The target is uroporphyrinogen III decarboxylase from Brevibacterium, possibly just one domain of it. The binding site lies mostly on its beta strands, where valines and leucines sit among serines and threonines.

Target sequence: MRPGERAAAAVERRAMTAVDTTTPATSDQDLSAAFRTAFRHHPGGIAIIAASGEAGPVGMTASSVASVSVTPTTVLFSLMRSSRSAVGLLDADALSVNLVNARHAGLAQTFAMHGTQRFTPAEGWEYLPDGTPVLADASASLVGHVTHTVELGEAVVVVAEITEVRSGDPGDALVYRNRAFHRLPDDGAPTS

Starting design, a 63-residue helical minibinder: RKNLTLKEFLELLMKWAKGSDDKEELENALEILEEIEEASGGKGAEDIRKAMKEVEEILEEMS

Predicted complex (target, then binder):
């Protein structure tokens, strides 16, 4: 390969990918930046937590997911300890935290209510090689594993380290209020 | 994977908060502590409120 052709190709790739820098930055810096961006665009805190359970995928909506560290990338959320979905999530080797927006209001309700049918093909789940479900059209999907748990009454606080961020398109915020999920439009939207 | 007592968890959270230079992470820590206090049914509330005050003090110093 001639030197000029290699340099030109490298420059072209750098110009085409604003997120993927060509400097020798560590993968931890790329992960941290994507993680911060995902939470910056996710003020409502609503996520669907999902994992591969022994009898198939399990998941539940959490309204309290938040970032607490980027070194290492760490999220916290709480689950009701008596839920069968919570047992499956806590026992799994890996889990996903799927940051959802207003377009997922129905899905968030489905994963919050007892006795609903979940993980249907129409919901848009993709499955990683280890079986971990990821919501393909989430604002972002954070893949990681539980590092610590804290039992507090009927709740379990889960500490999870995130090892992969899958960025998506953000949407209007989804908030939980008056026992229902509501859309909060972006007041800076040019078409509104 | 490690089960923590509430006291051990609050120590871990405070380690993160003291190492953070990100105001938003500290505000998230406060929101999480509030949710934990509600979820605990009052168990450990004094320790949780003490941690909240410590995070608030860090935030004030960043202003």
């Amino acid at each position: 390969m001639r030197p000029g052709e290699r340099a030109a190709a490298a420059v072209e790739r750098r110009a085409m990918t604003a997120v993927d820098t060509t400097t020798p930055a560590t993968s931890d810096q790329d992960l941290s930046a994507a993680f911060r961006t995902a939470f910056r665009h996710h003020p409502g805190g609503i996520a669907i937590i999902a994992a591969s359970g022994e009898a198939g995928p399990v998941g539940m909506t959490a309204s309290s997911v938040a970032s607490v560290s980027v070194t290492p990338t760490t999220v916290l959320f709480s689950l009701m300890r008596s839920s069968r979905s919570a047992v499956g999530l806590l026992d799994a080797d890996a889990l996903s935290v799927n940051l959802v927006n207003a377009r997922h209001a129905g899905l968030a309700q489905t994963f919050a209510m007892h006795g609903t049918q979940r993980f249907t093909p129409a919901e848009g789940w993709e499955y990683l090689p280890d079986g971990t479900p990821v919501l393909a059209d989430a604002s972002a999907s954070l893949v990681g594993h539980v590092t610590h748990t804290v039992e507090l009454g009927e709740a379990v606080v889960v500490v999870a380290e995130i090892t992969e961020v899958r960025s998506g398109d953000p949407g209007d915020a989804l908030v939980y209020r008056n026992r229902a999920f509501h859309r909060l439009p972006d007041d800076g939207a040019p078409t509104s | 994977r490690k089960n923590l007592t509430l006291k051990e968890f609050l120590e871990l959270l405070m380690k993160w908060a003291k190492g953070s230079d990100d105001k938003e992470e500290l505000e998230n820590a406060l929101e999480i502590l509030e949710e934990i206090e509600e979820a605990s049914g009052g168990k450990g509330a004094e320790d949780i409120r003490k941690a909240m005050k410590e995070v608030e003090e860090i935030l004030e110093e960043m202003s």

Every structure and binding effect here is computed, and none has been measured. Each mutant is made from, and compared with, the best design so far, called the parent sequence.

## Mutant 1: W16T

In the binder's first helix, W16 rests against target V68, S69, T74, L76 and V159. The predicted affinity of the W16T mutant, set against the parent sequence, comes out behind. Threonine reaches only V68 and S69, so it is probably too small to cover this patch. W16 stays.

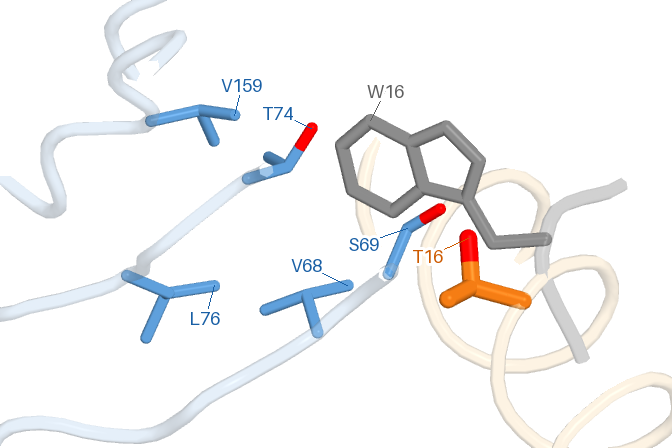
W16T beside target V68, S69, T74, L76 and V159, with the old side chain gray, the new one orange and target residues blue. Each close-up shows one of several predicted models, with close polar atoms joined by dashes; the discussion ignores those that don't recur across predictions.

## Mutant 2: L4V and F9Y

L4, in the binder's opening loop, touches target H148 and makes a backbone hydrogen bond with T149. F9, in the first helix, nestles among target L76, V150, V157 and V159. Incorporating L4V and F9Y is predicted to reduce affinity sharply, and both are dropped. No reliable bound structure emerges. Tyrosine's hydroxyl may suit those greasy neighbors poorly, though this pair cannot separate the two edits.

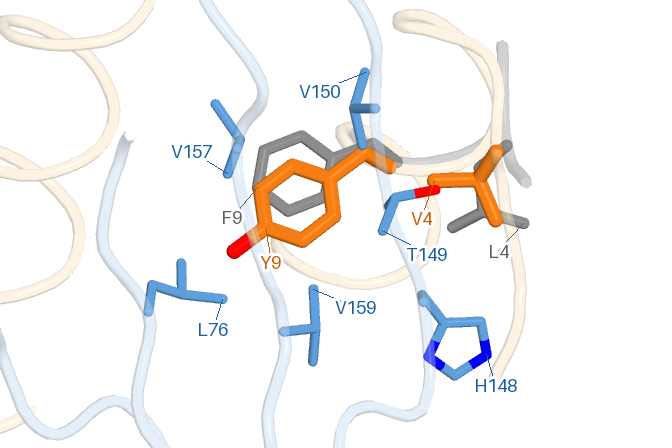
L4V and F9Y overlaid on the parent's pose, near target L76, H148, T149, V150, V157 and V159.

## Mutant 3: L6Q and F9V

L6Q puts a polar group where the first helix meets target L152, while F9V shrinks the ring in the hydrophobic cluster to a small branched side chain. The model predicts severely impaired binding, so neither is kept. The binder cannot be placed with confidence, but losing nonpolar surface at either position could be responsible.

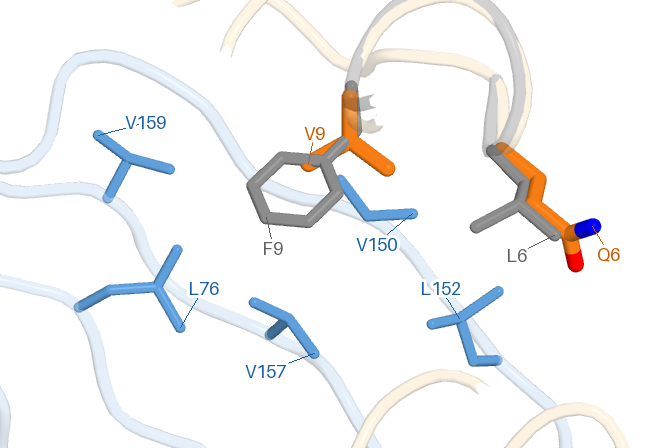
L6Q and F9V with target L76, V150, L152, V157 and V159.

## Mutant 4: N3E and E35D

The binder's loop residue N3 hydrogen-bonds to target T149, and E35, in the second helix, to target S64. The computed outcome of N3E with E35D is essentially no change in engagement, and the parent sequence stands. The shorter D35 still bonds to S64. E3 loses its bond and sits near the like charge of target E151, so the contacts do not explain why the pair is tolerated.

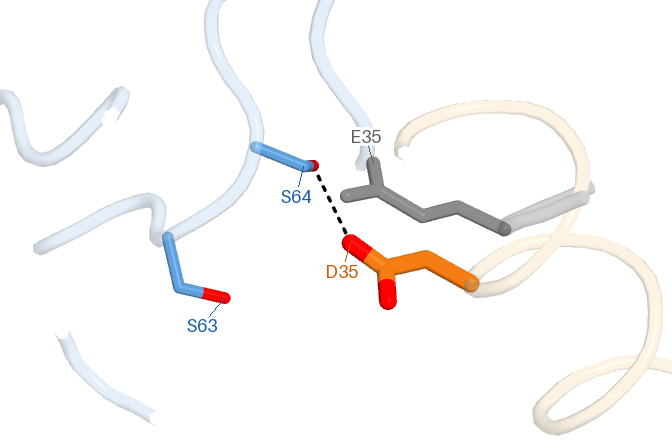
E35D beside target S63 and S64.

## Mutant 5: F9Y

On its own, F9Y adds one hydroxyl to the ring lying against target L76, V150, V157 and V159. This mutant's modelled affinity comes out far behind the parent sequence, with no trustworthy pose, so F9 stays. This edit alone is enough for a loss like that of mutant 2. A buried hydroxyl gives up its water, and these hydrocarbon side chains presumably offer no hydrogen bond in return.

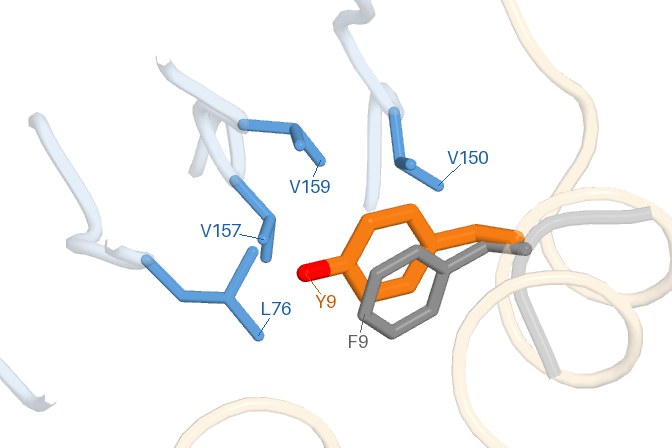
F9Y overlaid on the parent's pose, among target L76, V150, V157 and V159.

## Mutant 6: L4F

L4F enlarges the loop leucine that touches target H148 and pairs with the backbone of T149. Incorporating it is expected to reduce affinity, and L4 remains. F4 keeps both interactions, but binder W16 loses touch with target L76. The ring may shift how the binder sits, though the local contacts show no clear cause.

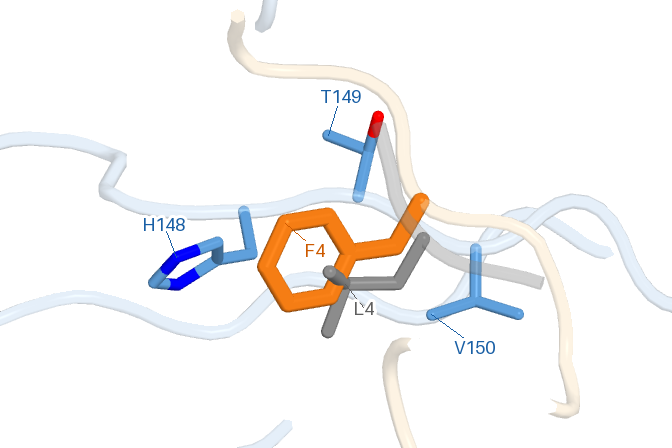
L4F next to target H148, T149 and V150.

## Mutant 7: L4Y and F9V

L4Y adds a ring at the position beside target H148 and T149, while F9V removes one from the cluster around target L76. The model's verdict is greatly impaired binding, and both are discarded. There is no dependable structure to inspect. Both mutants containing F9V fare very badly, suggesting that valine underfills the site, although neither tests it alone.

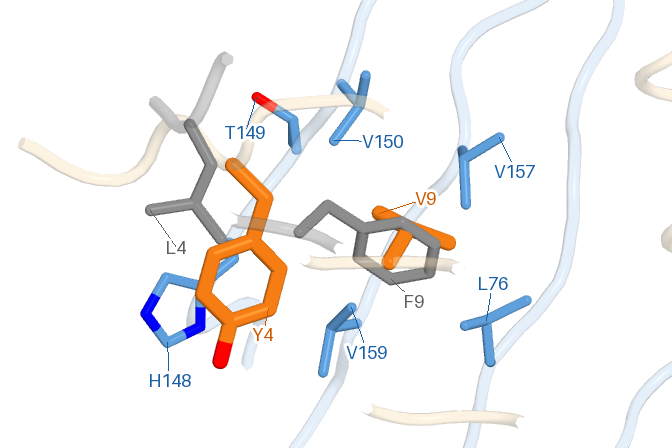
L4Y and F9V with target L76, H148, T149, V150, V157 and V159.

## Mutant 8: K2R

In the opening loop, K2 forms backbone hydrogen bonds with target T147 and T149 and leans on H148. The predicted outcome of K2R for target engagement is about even, so lysine stays. Arginine loses the H148 contact but keeps the backbone bonds, which likely matter more here than the side chain does.

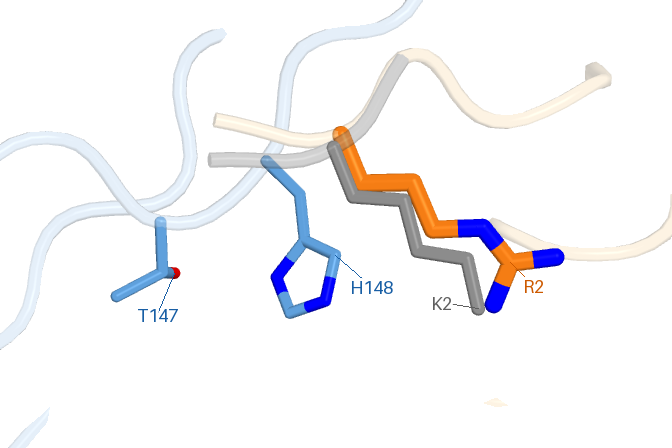
K2R alongside target T147 and H148.

## Mutant 9: A39L

A39, in the binder's second helix, only grazes target L152 and A155. Set against the parent sequence, the A39L mutant comes out ahead in predicted affinity. Leucine settles against both residues, although binder L6 loosens its contact with L152. The longer side chain probably buries hydrophobic surface that alanine could hardly reach. A39L is carried forward.

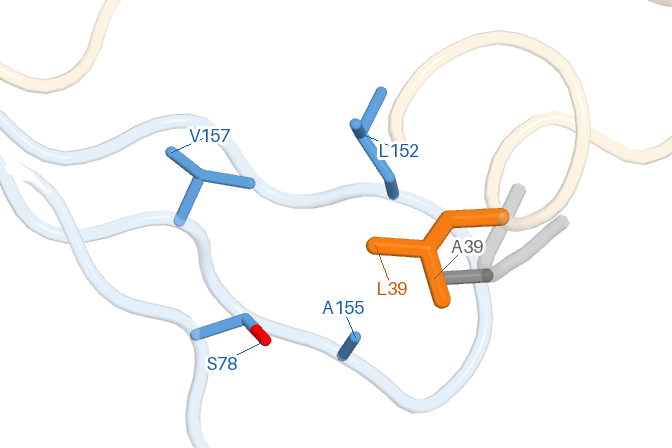
A39L with target S78, L152, A155 and V157.

## Mutant 10: L6W and L39Y

Two binder leucines become aromatic: L6, which now just brushes target V150 and L152, and L39, which sits on target L152 and A155. Incorporating L6W and L39Y is predicted to lower affinity, so both leucines stay. W6 scarcely meets the target, Y39 loses A155, and binder I36 loses target V157, though binder L4 gains target V150. One or both rings may be too bulky to fit closely.

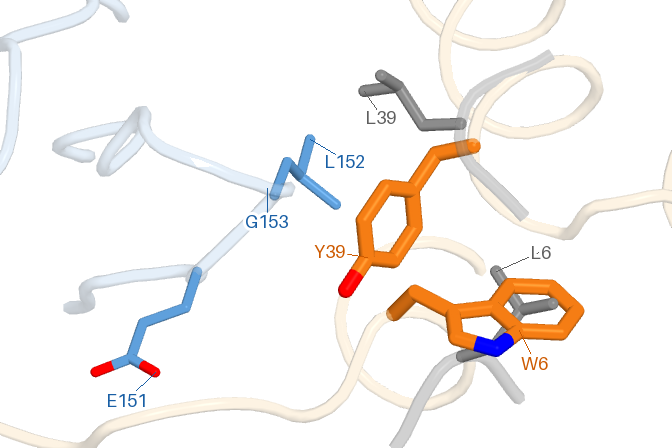
L6W and L39Y near target E151, L152 and G153, with the old binder overlaid on the new pose.

## Mutant 11: R1S and W16F

The binder's first residue, R1, hydrogen-bonds to the backbone of target L90 and touches V146. Binder W16 still covers target V68, S69, T74, L76 and V159. For R1S with W16F, the model predicts improved binding, and both join the parent sequence.

S1 gives up the L90 bond and lies against target V146 and T147. F16 keeps V68, S69 and T74, trading L76 and V159 for P72. Among other shifts, binder E25 gains a hydrogen bond to the backbone of target V70. A smaller ring may let the helices settle differently, but the gain could come from either edit.

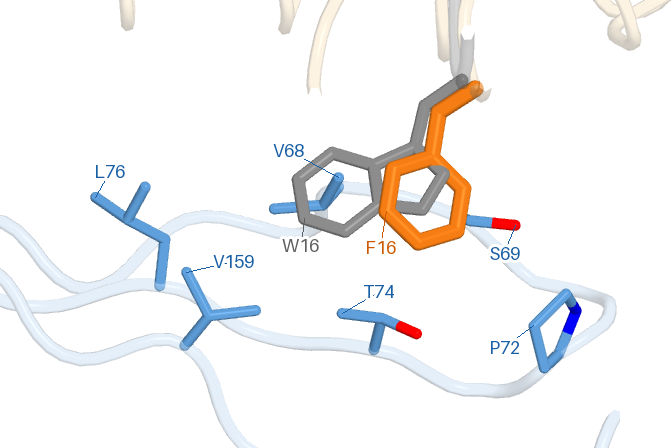
W16F among target V68, S69, P72, T74, L76 and V159.

## Mutant 12: E25I and E35M

Two glutamates in the second helix turn nonpolar. E25 touches target S69 and V70 and bonds to the V70 backbone, while E35 hydrogen-bonds to target S64 and S78. The computed outcome of E25I with E35M is an improvement in engagement, and both are kept.

I25 lies along target S67 through V70, and M35 rests on S78. Binder L13 gains target V68, and binder N28 gains A66 and another bond to S67, while binder F9 and I32 shed some contacts. Nonpolar packing may be worth more here than bonds from charges that are costly to strip of water, though neither edit is tested alone.

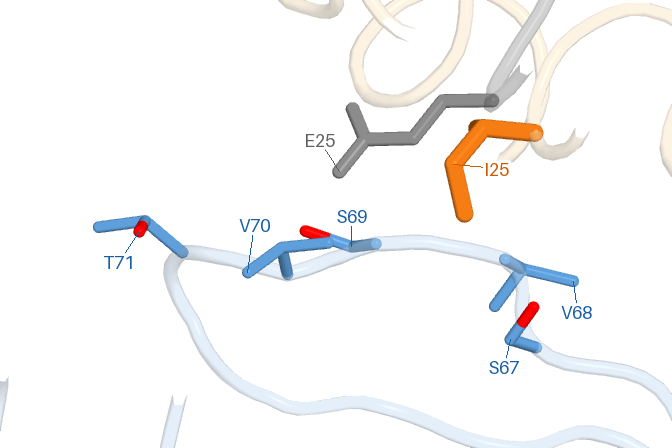
E25I along target S67, V68, S69, V70 and T71.

## Mutant 13: K2T and F16S

K2T alters the loop residue paired with target T147 and T149, and F16S removes the ring covering target V68, S69, P72 and T74. This mutant's predicted affinity falls far behind that of the parent sequence, which is retained. T2 preserves the backbone bonds, but S16 hardly reaches the target, and binder L13, I25 and N28 each lose a contact, even as F9 and I32 regain some. The missing ring is the likelier cause, echoing W16T.

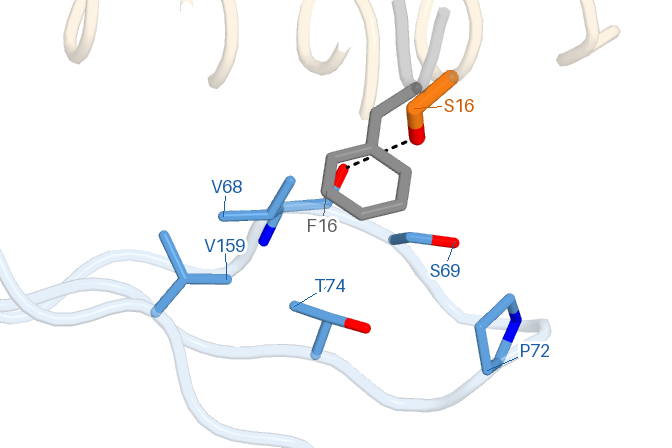
F16S with target V68, S69, P72, T74 and V159.

## Mutant 14: S1R and K2E

S1R restores arginine where serine touches target V146 and T147, and K2E reverses the charge of the backbone-paired residue next door. Incorporating both is expected to leave affinity about the same, so neither is adopted. R1 bonds to the backbones of target L90 and A92, while E2 keeps its pairing and touches target H148. The added bonds may merely replace ones with water.

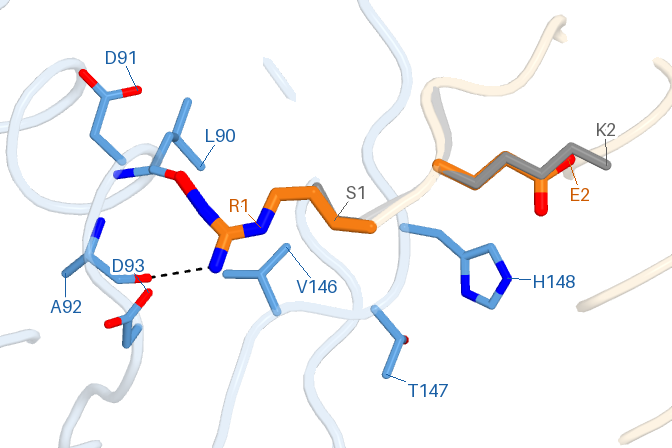
S1R and K2E near target L90, A92, V146, T147 and H148.

## Mutant 15: L6K and I32Q

L6K places a charge where the first helix skims target V150 and L152. I32Q puts an amide where the second helix presses on target L76. The model predicts impaired binding, and the parent sequence is unchanged. Q32 still meets L76 and K6 stays peripheral, but binder L13, I36 and L39 lose target V68, V157 and A155, respectively. Added polarity at either position may disturb how the helices sit.

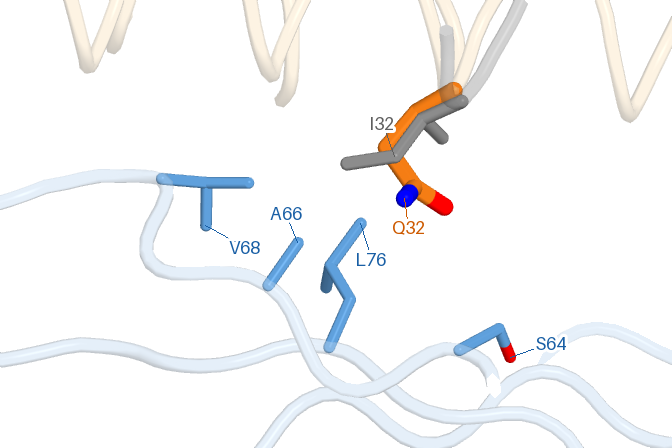
I32Q with target S64, A66, V68 and L76.

## What the target wants

The best design is mutant 12, which carries R1S, W16F, E25I, E35M and A39L and is predicted to bind far better than the starting design.

Final sequence: SKNLTLKEFLELLMKFAKGSDDKEILENALEILEMIEELSGGKGAEDIRKAMKEVEEILEEMS

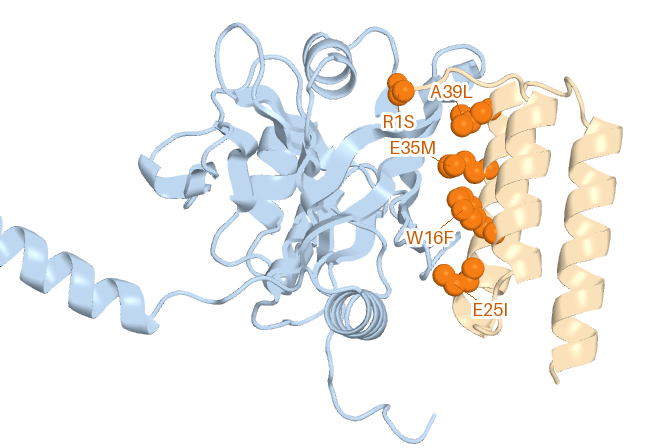
The final complex, with the target pale blue, the binder pale orange and side chains that differ from the start shown as orange spheres.

The predictions favor two aromatic anchors on the binder's first helix. Position 9 does best with phenylalanine against target L76 and V150, and position 16 with a ring over target V68, S69 and T74. On the second helix, they favor medium-sized nonpolar side chains: I25 along target S67 to V70, I32 on L76, M35 on S78, and I36 and L39 around L152. Of these, only L39 is supported by a single edit.

The opening loop appears to hold mainly through backbone bonds to target T147 and T149, leaving some freedom at binder positions 1 and 2. Binder N28 hydrogen-bonds to target S67, and binder D22 forms a salt bridge with target R36, though no edit tests either.

The predictions argue against tyrosine at position 9, small polar residues at 16 and phenylalanine at 4. On the less certain evidence of paired edits, they also disfavor valine at 9, glutamine at 32 and tyrosine at 39.